Substitutions in a nanobody directed at a bacterial DUF3303 protein

The target was a bacterial DUF3303 domain-containing protein: MLMIWHMEHRHTGETCFSGDEAKKALWDQAIESAKENGVTVLQFLVNASAHRFFFVIEAPDYDSIEETFGRCKTLGELEITPVRNW

The starting nanobody, numbered sequentially along its chain, was: EVQLVESGGGVVQPGGSLRLSCAASGSASDLIATAWYRQAPGKQRELVALISGIGKITSADSVKGRFTISRVNAKDTVYLQMNSLRPEDTALYYCYMFFFRRGSLQEYWGQGTLVTVSS

This is the structural model for those sequences.
Amino acid sequence: MLMIWHMEHRHTGETCFSGDEAKKALWDQAIESAKENGVTVLQFLVNASAHRFFFVIEAPDYDSIEETFGRCKTLGELEITPVRNW
Amino acid sequence: EVQLVESGGGVVQPGGSLRLSCAASGSASDLIATAWYRQAPGKQRELVALISGIGKITSADSVKGRFTISRVNAKDTVYLQMNSLRPEDTALYYCYMFFFRRGSLQEYWGQGTLVTVSS
Repeated sequence: MLMIWHMEHRHTGETCFSGDEAKKALWDQAIESAKENGVTVLQFLVNASAHRFFFVIEAPDYDSIEETFGRCKTLGELEITPVRNW
Repeated sequence: EVQLVESGGGVVQPGGSLRLSCAASGSASDLIATAWYRQAPGKQRELVALISGIGKITSADSVKGRFTISRVNAKDTVYLQMNSLRPEDTALYYCYMFFFRRGSLQEYWGQGTLVTVSS
């Protein structure tokens, strides 16, 4: 049974990596690996001025999300919250 | 620990070509990206070209169409083919590799190989 989750990534102006193609490649790699872990990215939105990424994802459990995105914690915080449709 | 060894730099006339290579002397598994950067005298180090672990290539606008980055996965070797060289390409060129292993990000830089473009 697939569940819906909200995942927020947050960093700061001091830790921003918008000009760092290598660090952006880590995020690209994580997103690309999602399907093989049973994770589907339904929405990916960015507020660049606030240094935040917002994801709506479909995944069977927390462990599959951690396997996909967990390493991105090296670039800022991740907050992962189970949600459902209104 | 990974050590990077660059080669292929030298003196070349404008319009000439050089091929830079970089070999990793350790395990290169878990590679996120590999790249070439350059630093000319009095300037900040800049990205020249990057190839990610998933094959996405990014190049500086100043070198698009002239420089090509490529990677040989079996040998953990990255190349920069530099064509139509110009005097403004004169710089120290650095190999860069970026890994995620054992829970952390690890960056490695070569010592640099000098490219001089002059008549």

All structures and binding outcomes described here were predicted by computation, not measured.

The S52->A/F98->L/F100->H mutant was predicted to bind less well than the starting nanobody, which remained the template. Binder L98 still lay against target A22 and K23, and binder H100 against target R71. However, binder I54 lost contact with target D28, and binder E107 came near target D20, where repulsion between the two acids may have contributed.

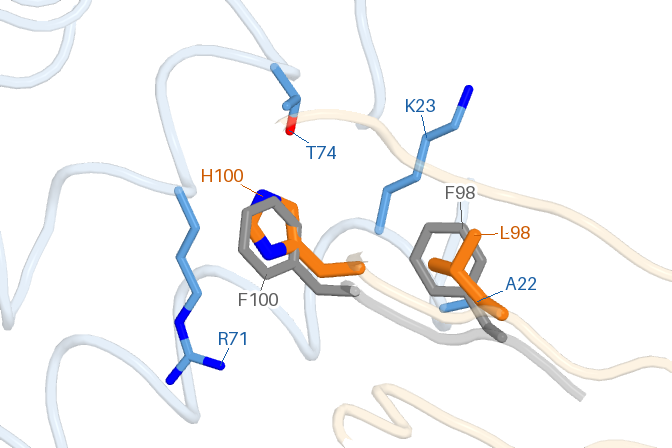
F98->L and F100->H near target A22, K23, R71 and T74, with old side chains gray, new ones orange and target residues blue. Each close-up shows one of several predicted models, with close polar atoms joined by dashes; the description keeps to bonds found in a majority of the models.

For T58->V/F100->Y/S104->A, predicted affinity rose, and this mutant became the template. Binder V58 kept the contact with target E21, binder Y100 kept that with target R71, and position 104 still had no steady partner. Valine replaces threonine's hydroxyl with a methyl, and tyrosine retains a ring suited to lying against arginine, but the unchanged contacts did not explain the gain.

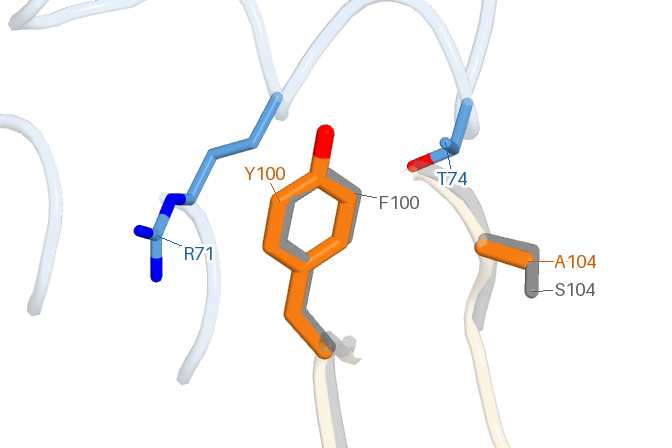
F100->Y and S104->A, shown with target R71 and T74.

With Y96->H/F98->N/L105->E applied, predicted binding was greatly reduced. The original side chains had rested against target A22, K23 and T74, whereas the mutant could not be placed reliably. Exchanging three largely hydrophobic groups for polar or charged ones probably removed needed packing.

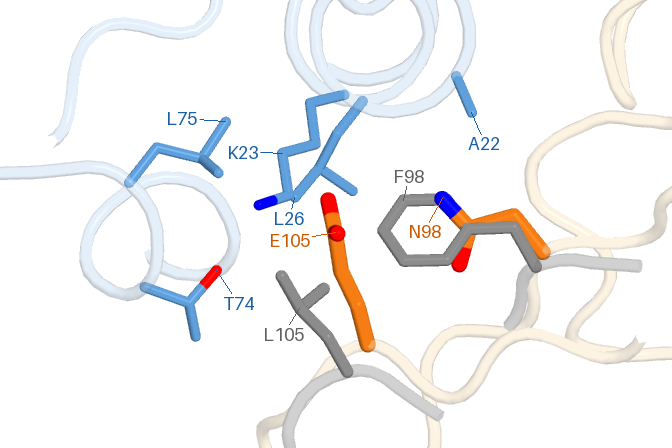
L105->E and F98->N, shown with target A22, K23, L26, T74 and L75.

The binder was next changed by L50->F/I54->V/G103->S, which impaired modelled binding. Binder F50 still met target E21 and A22, but the shorter V54 reached only target D28 and E32, losing Q29. The salt bridge from binder K56 to target D28 also disappeared, as did the contact of binder L47 with target E21. New packing of binder L105 against target L26 and L75 apparently did not compensate.

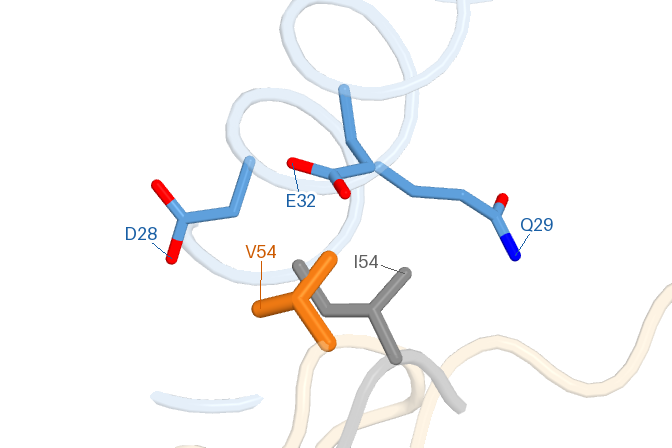
I54->V beside target D28, Q29 and E32.

The I32->V/F98->L mutant outperformed the template in predicted binding and replaced it. Binder V32 retained target A25 and L26, while binder L98 kept target A22 but gave up K23. Binder L105 additionally reached target L26 and L75, suggesting that the smaller side chains let it settle against these leucines. F98->L had also appeared in the first, weaker mutant, so its own contribution was unclear.

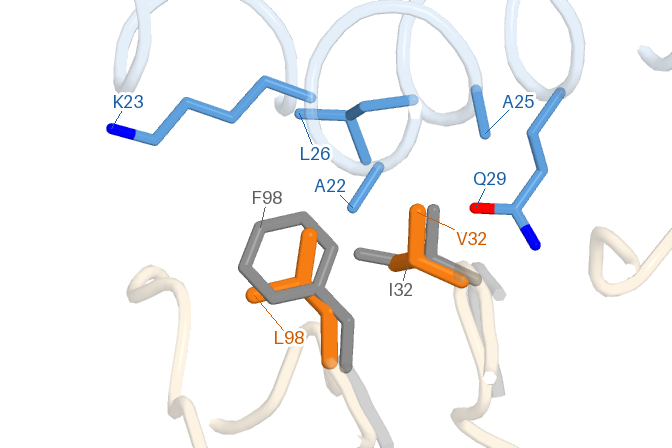
I32->V and F98->L, shown with target A22, K23, A25, L26 and Q29.

Computed affinity fell sharply for L50->S/L105->G, and no dependable binding mode emerged. Binder L50 had covered target E21 and A22, and binder L105 had met target L26, T74 and L75. Serine and glycine offer little nonpolar surface, so packing was probably lost at both sites.

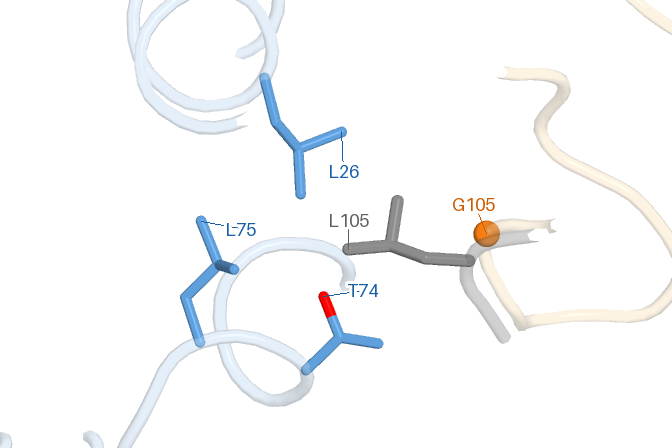
L105->G near target L26, T74 and L75, with the mutant superimposed on the template's pose.

With V32->M/L50->Y/Y96->I in place, binding was expected to be much weaker. The replaced residues had together contacted target E21, A22, A25 and L26. Longer side chains at binder positions 32 and 50 may have crowded this helical surface, although the mutant's position was too uncertain to confirm that.

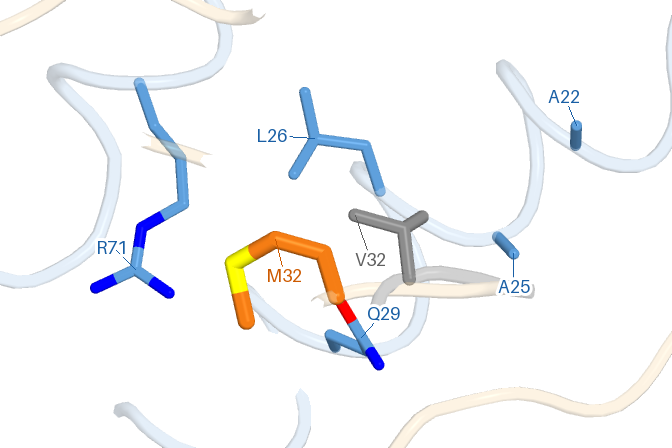
V32->M, shown with target A22, A25, L26, Q29 and R71.

Introducing L98->W/L105->F severely impaired predicted binding and left no well-defined complex. Binder L98 had fitted against target A22, and binder L105 against target L26, T74 and L75. Both replacements were still hydrophobic, which pointed to size or shape as the likely difficulty.

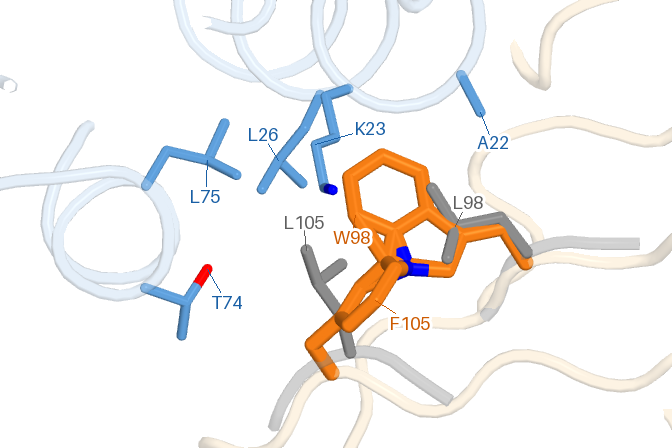
L105->F and L98->W, shown with target A22, K23, L26, T74 and L75.

The D30->G/G53->A mutant was predicted to bind better than the template and was carried forward. Binder position 30 had no stable target contact before or after, while A53 brushed target Q29, which the glycine had not steadily touched. So small a contact hardly explained the gain. Altered loop flexibility, or one less negative charge approaching an acidic helix, may have helped.

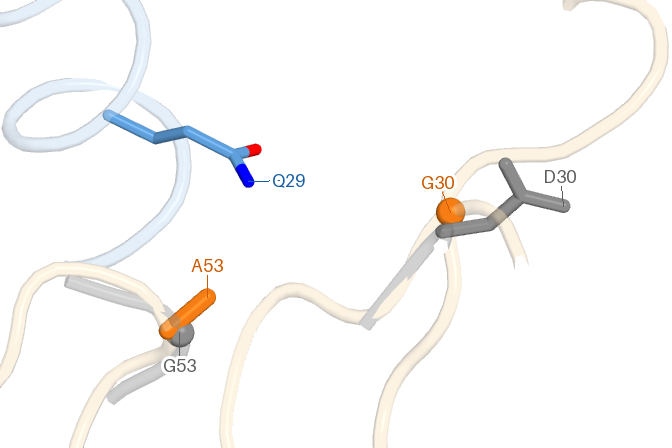
G53->A and D30->G, shown with target Q29.

For V32->Q/Y100->Q, predicted affinity dropped steeply. Binder Q32 formed hydrogen bonds to target Q29 and R71, and binder Q100 formed one to the backbone of target R71. In exchange, they lost the template's packing against target A25 and T74, respectively, and the backbone hydrogen bond from binder L31 to target Q29 disappeared. The new polar bonds seemingly did not repay these losses and the cost of removing water from two amides.

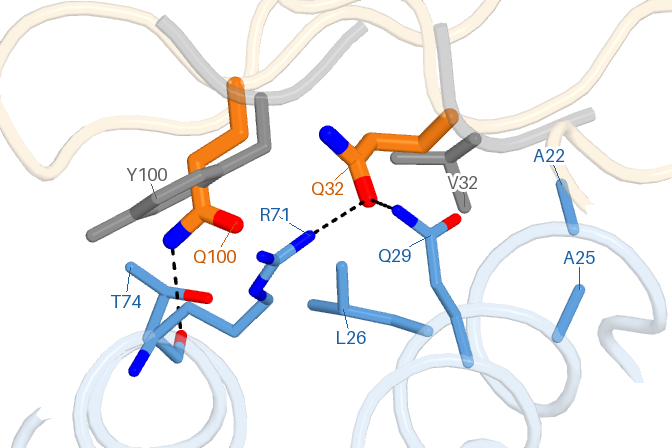
V32->Q and Y100->Q, shown with target A25, L26, Q29, R71 and T74.

With V32->A/I54->N/L105->I applied, modelled binding was greatly reduced. Binder A32 no longer reached target A25, although it took over from binder L31 in making a backbone hydrogen bond to target Q29. Binder N54 traded packing along target D28, Q29 and E32 for a hydrogen bond to E32. Binder I105 kept target L26 and T74 and added L75, so the visible packing losses lay at the other two positions.

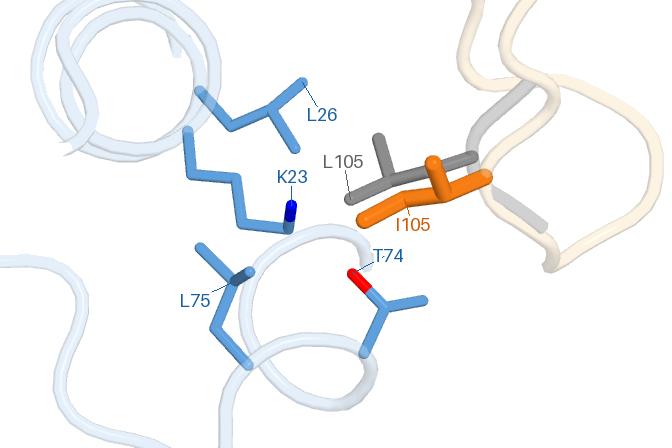
L105->I beside target K23, L26, T74 and L75.

The template was then altered by L31->F/L50->I/L105->F, and a large loss of predicted binding followed. The three leucines had provided, in order, the backbone bond to target Q29, packing against target E21 and A22, and packing against target L26 and T74. No reliable arrangement was found for the mutant, again suggesting that hydrophobic character alone was insufficient.

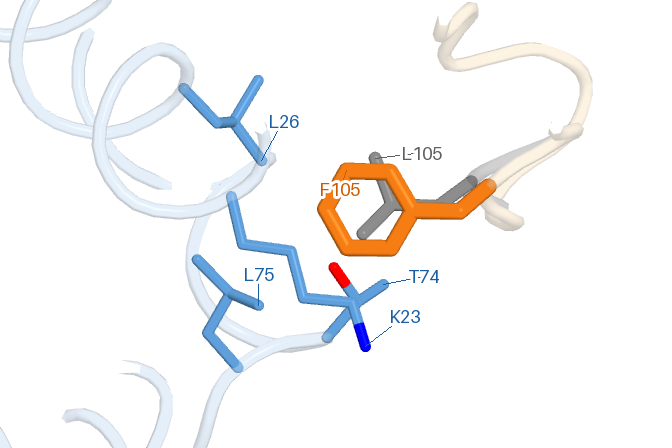
L105->F, shown with target K23, L26, T74 and L75.

The A53->H/Y100->S mutant underperformed the template in computed binding. Binder H53 made fuller contact with target Q29, but binder S100 only grazed target L26 and R71, whereas the tyrosine had lain against R71 and T74. Binder L105 also exchanged target L26 for K23. Losing the ring plausibly outweighed the added histidine contact.

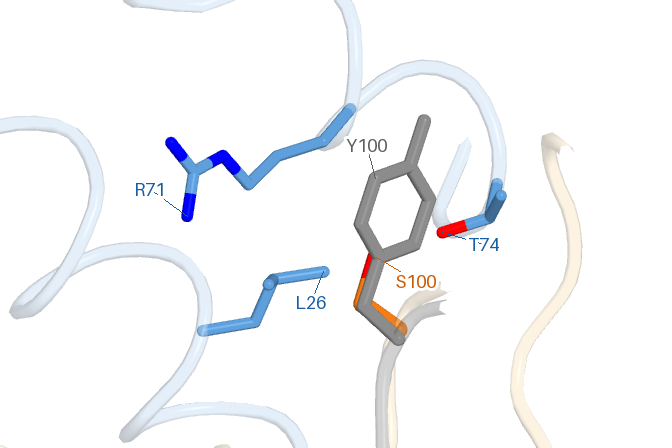
Y100->S beside target L26, R71 and T74.

Predicted affinity was far lower for L50->F/A104->R. Binder F50 retained target E21 and A22, and binder R104, like the alanine, only skimmed target T74. Binder Y100 gained target L26, but binder I54 lost target Q29 and binder L47 lost target E21. That last loss occurred in both mutants carrying L50->F, suggesting that the ring disturbed neighboring framework packing.

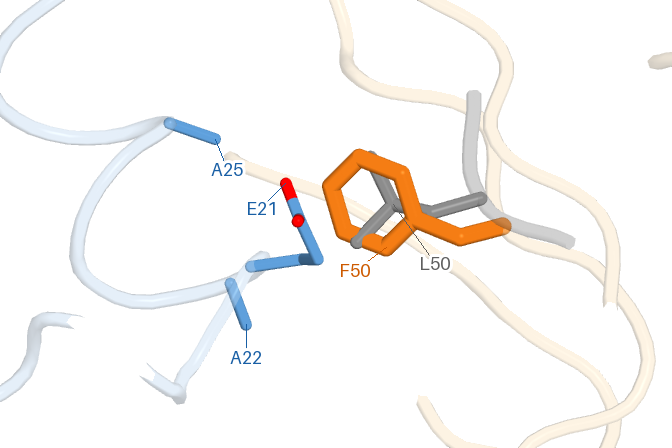
L50->F beside target E21, A22 and A25.

With G103->A/L105->T introduced, binding was expected to weaken. Binder position 103 stayed in marginal contact with target T74, while the shorter T105 kept target T74 but lost L26. Binder Y100 shifted from target T74 to L26, and binder A33 lost target A22. Threonine probably lacked the nonpolar reach of leucine.

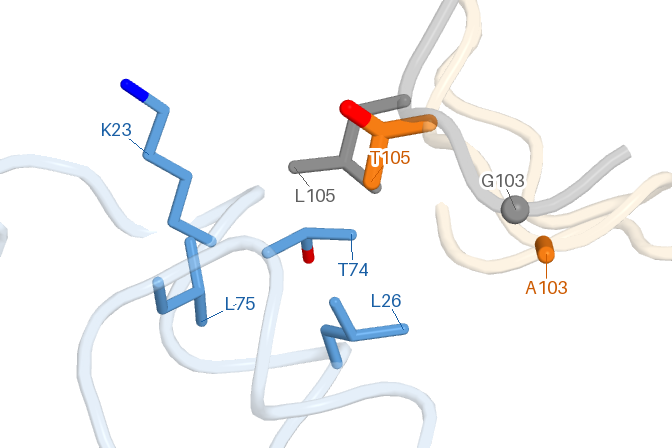
L105->T and G103->A, shown with target K23, L26, T74 and L75.

The binder was changed by A33->T/S52->I, which strongly impaired predicted binding. Binder T33 added a hydrogen bond to the backbone of target A22, and binder I52 pressed against target A25, which the serine had scarcely reached. However, binder L50 lost target A22 and binder I54 lost target D28. The added bulk may have held these neighbors away from the helix.

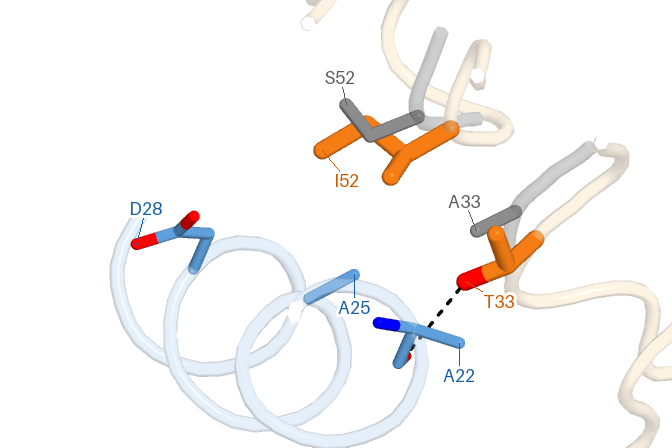
A33->T and S52->I, shown with target A22, A25 and D28.

The best design carried D30->G/I32->V/G53->A/T58->V/F98->L/F100->Y/S104->A. It had a confidently modelled interface and was predicted to bind far better than the starting nanobody. Its sequence was: EVQLVESGGGVVQPGGSLRLSCAASGSASGLVATAWYRQAPGKQRELVALISAIGKIVSADSVKGRFTISRVNAKDTVYLQMNSLRPEDTALYYCYMLFYRRGALQEYWGQGTLVTVSS

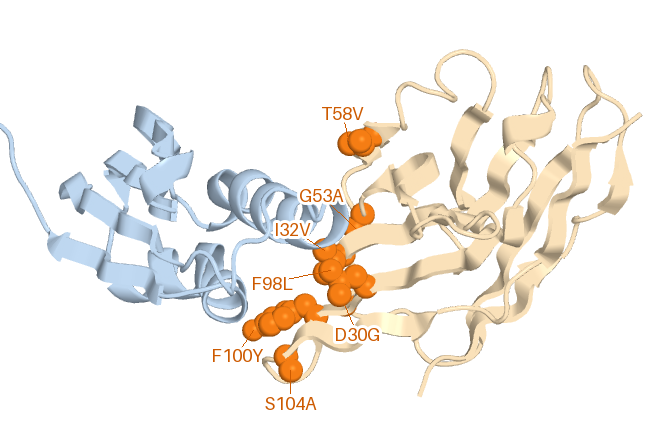
The final complex, with the target pale blue, the binder pale orange and side chains that differ from the start as orange spheres.

Overall, the predictions favored closely fitting, mostly hydrophobic side chains against the target's helices. Binder A33, L50, Y96 and L98 gathered around target A22, binder L47, L50 and V58 met target E21, and binder V32 covered target A25 and L26. Binder I54 spanned target D28, Q29 and E32, while an aromatic Y100 lay against target R71 and T74, and binder L105 bridged target L26 and T74. Polar support came from the salt bridge between binder K56 and target D28 and the backbone hydrogen bond from binder L31 to target Q29.

Because substitutions always came in groups, preferences at single positions remained inferences. The predictions favored keeping leucine at binder positions 50 and 105, isoleucine at 54 and tyrosine at 96, since every mutant that replaced one of them fared worse. They also favored valine at 32 together with leucine at 98, a large aromatic ring at 100, and small residues at 33 and 52. They disfavored adding bulk around target A22 and A25, and trading nonpolar packing for polar side chains, even when those formed new hydrogen bonds.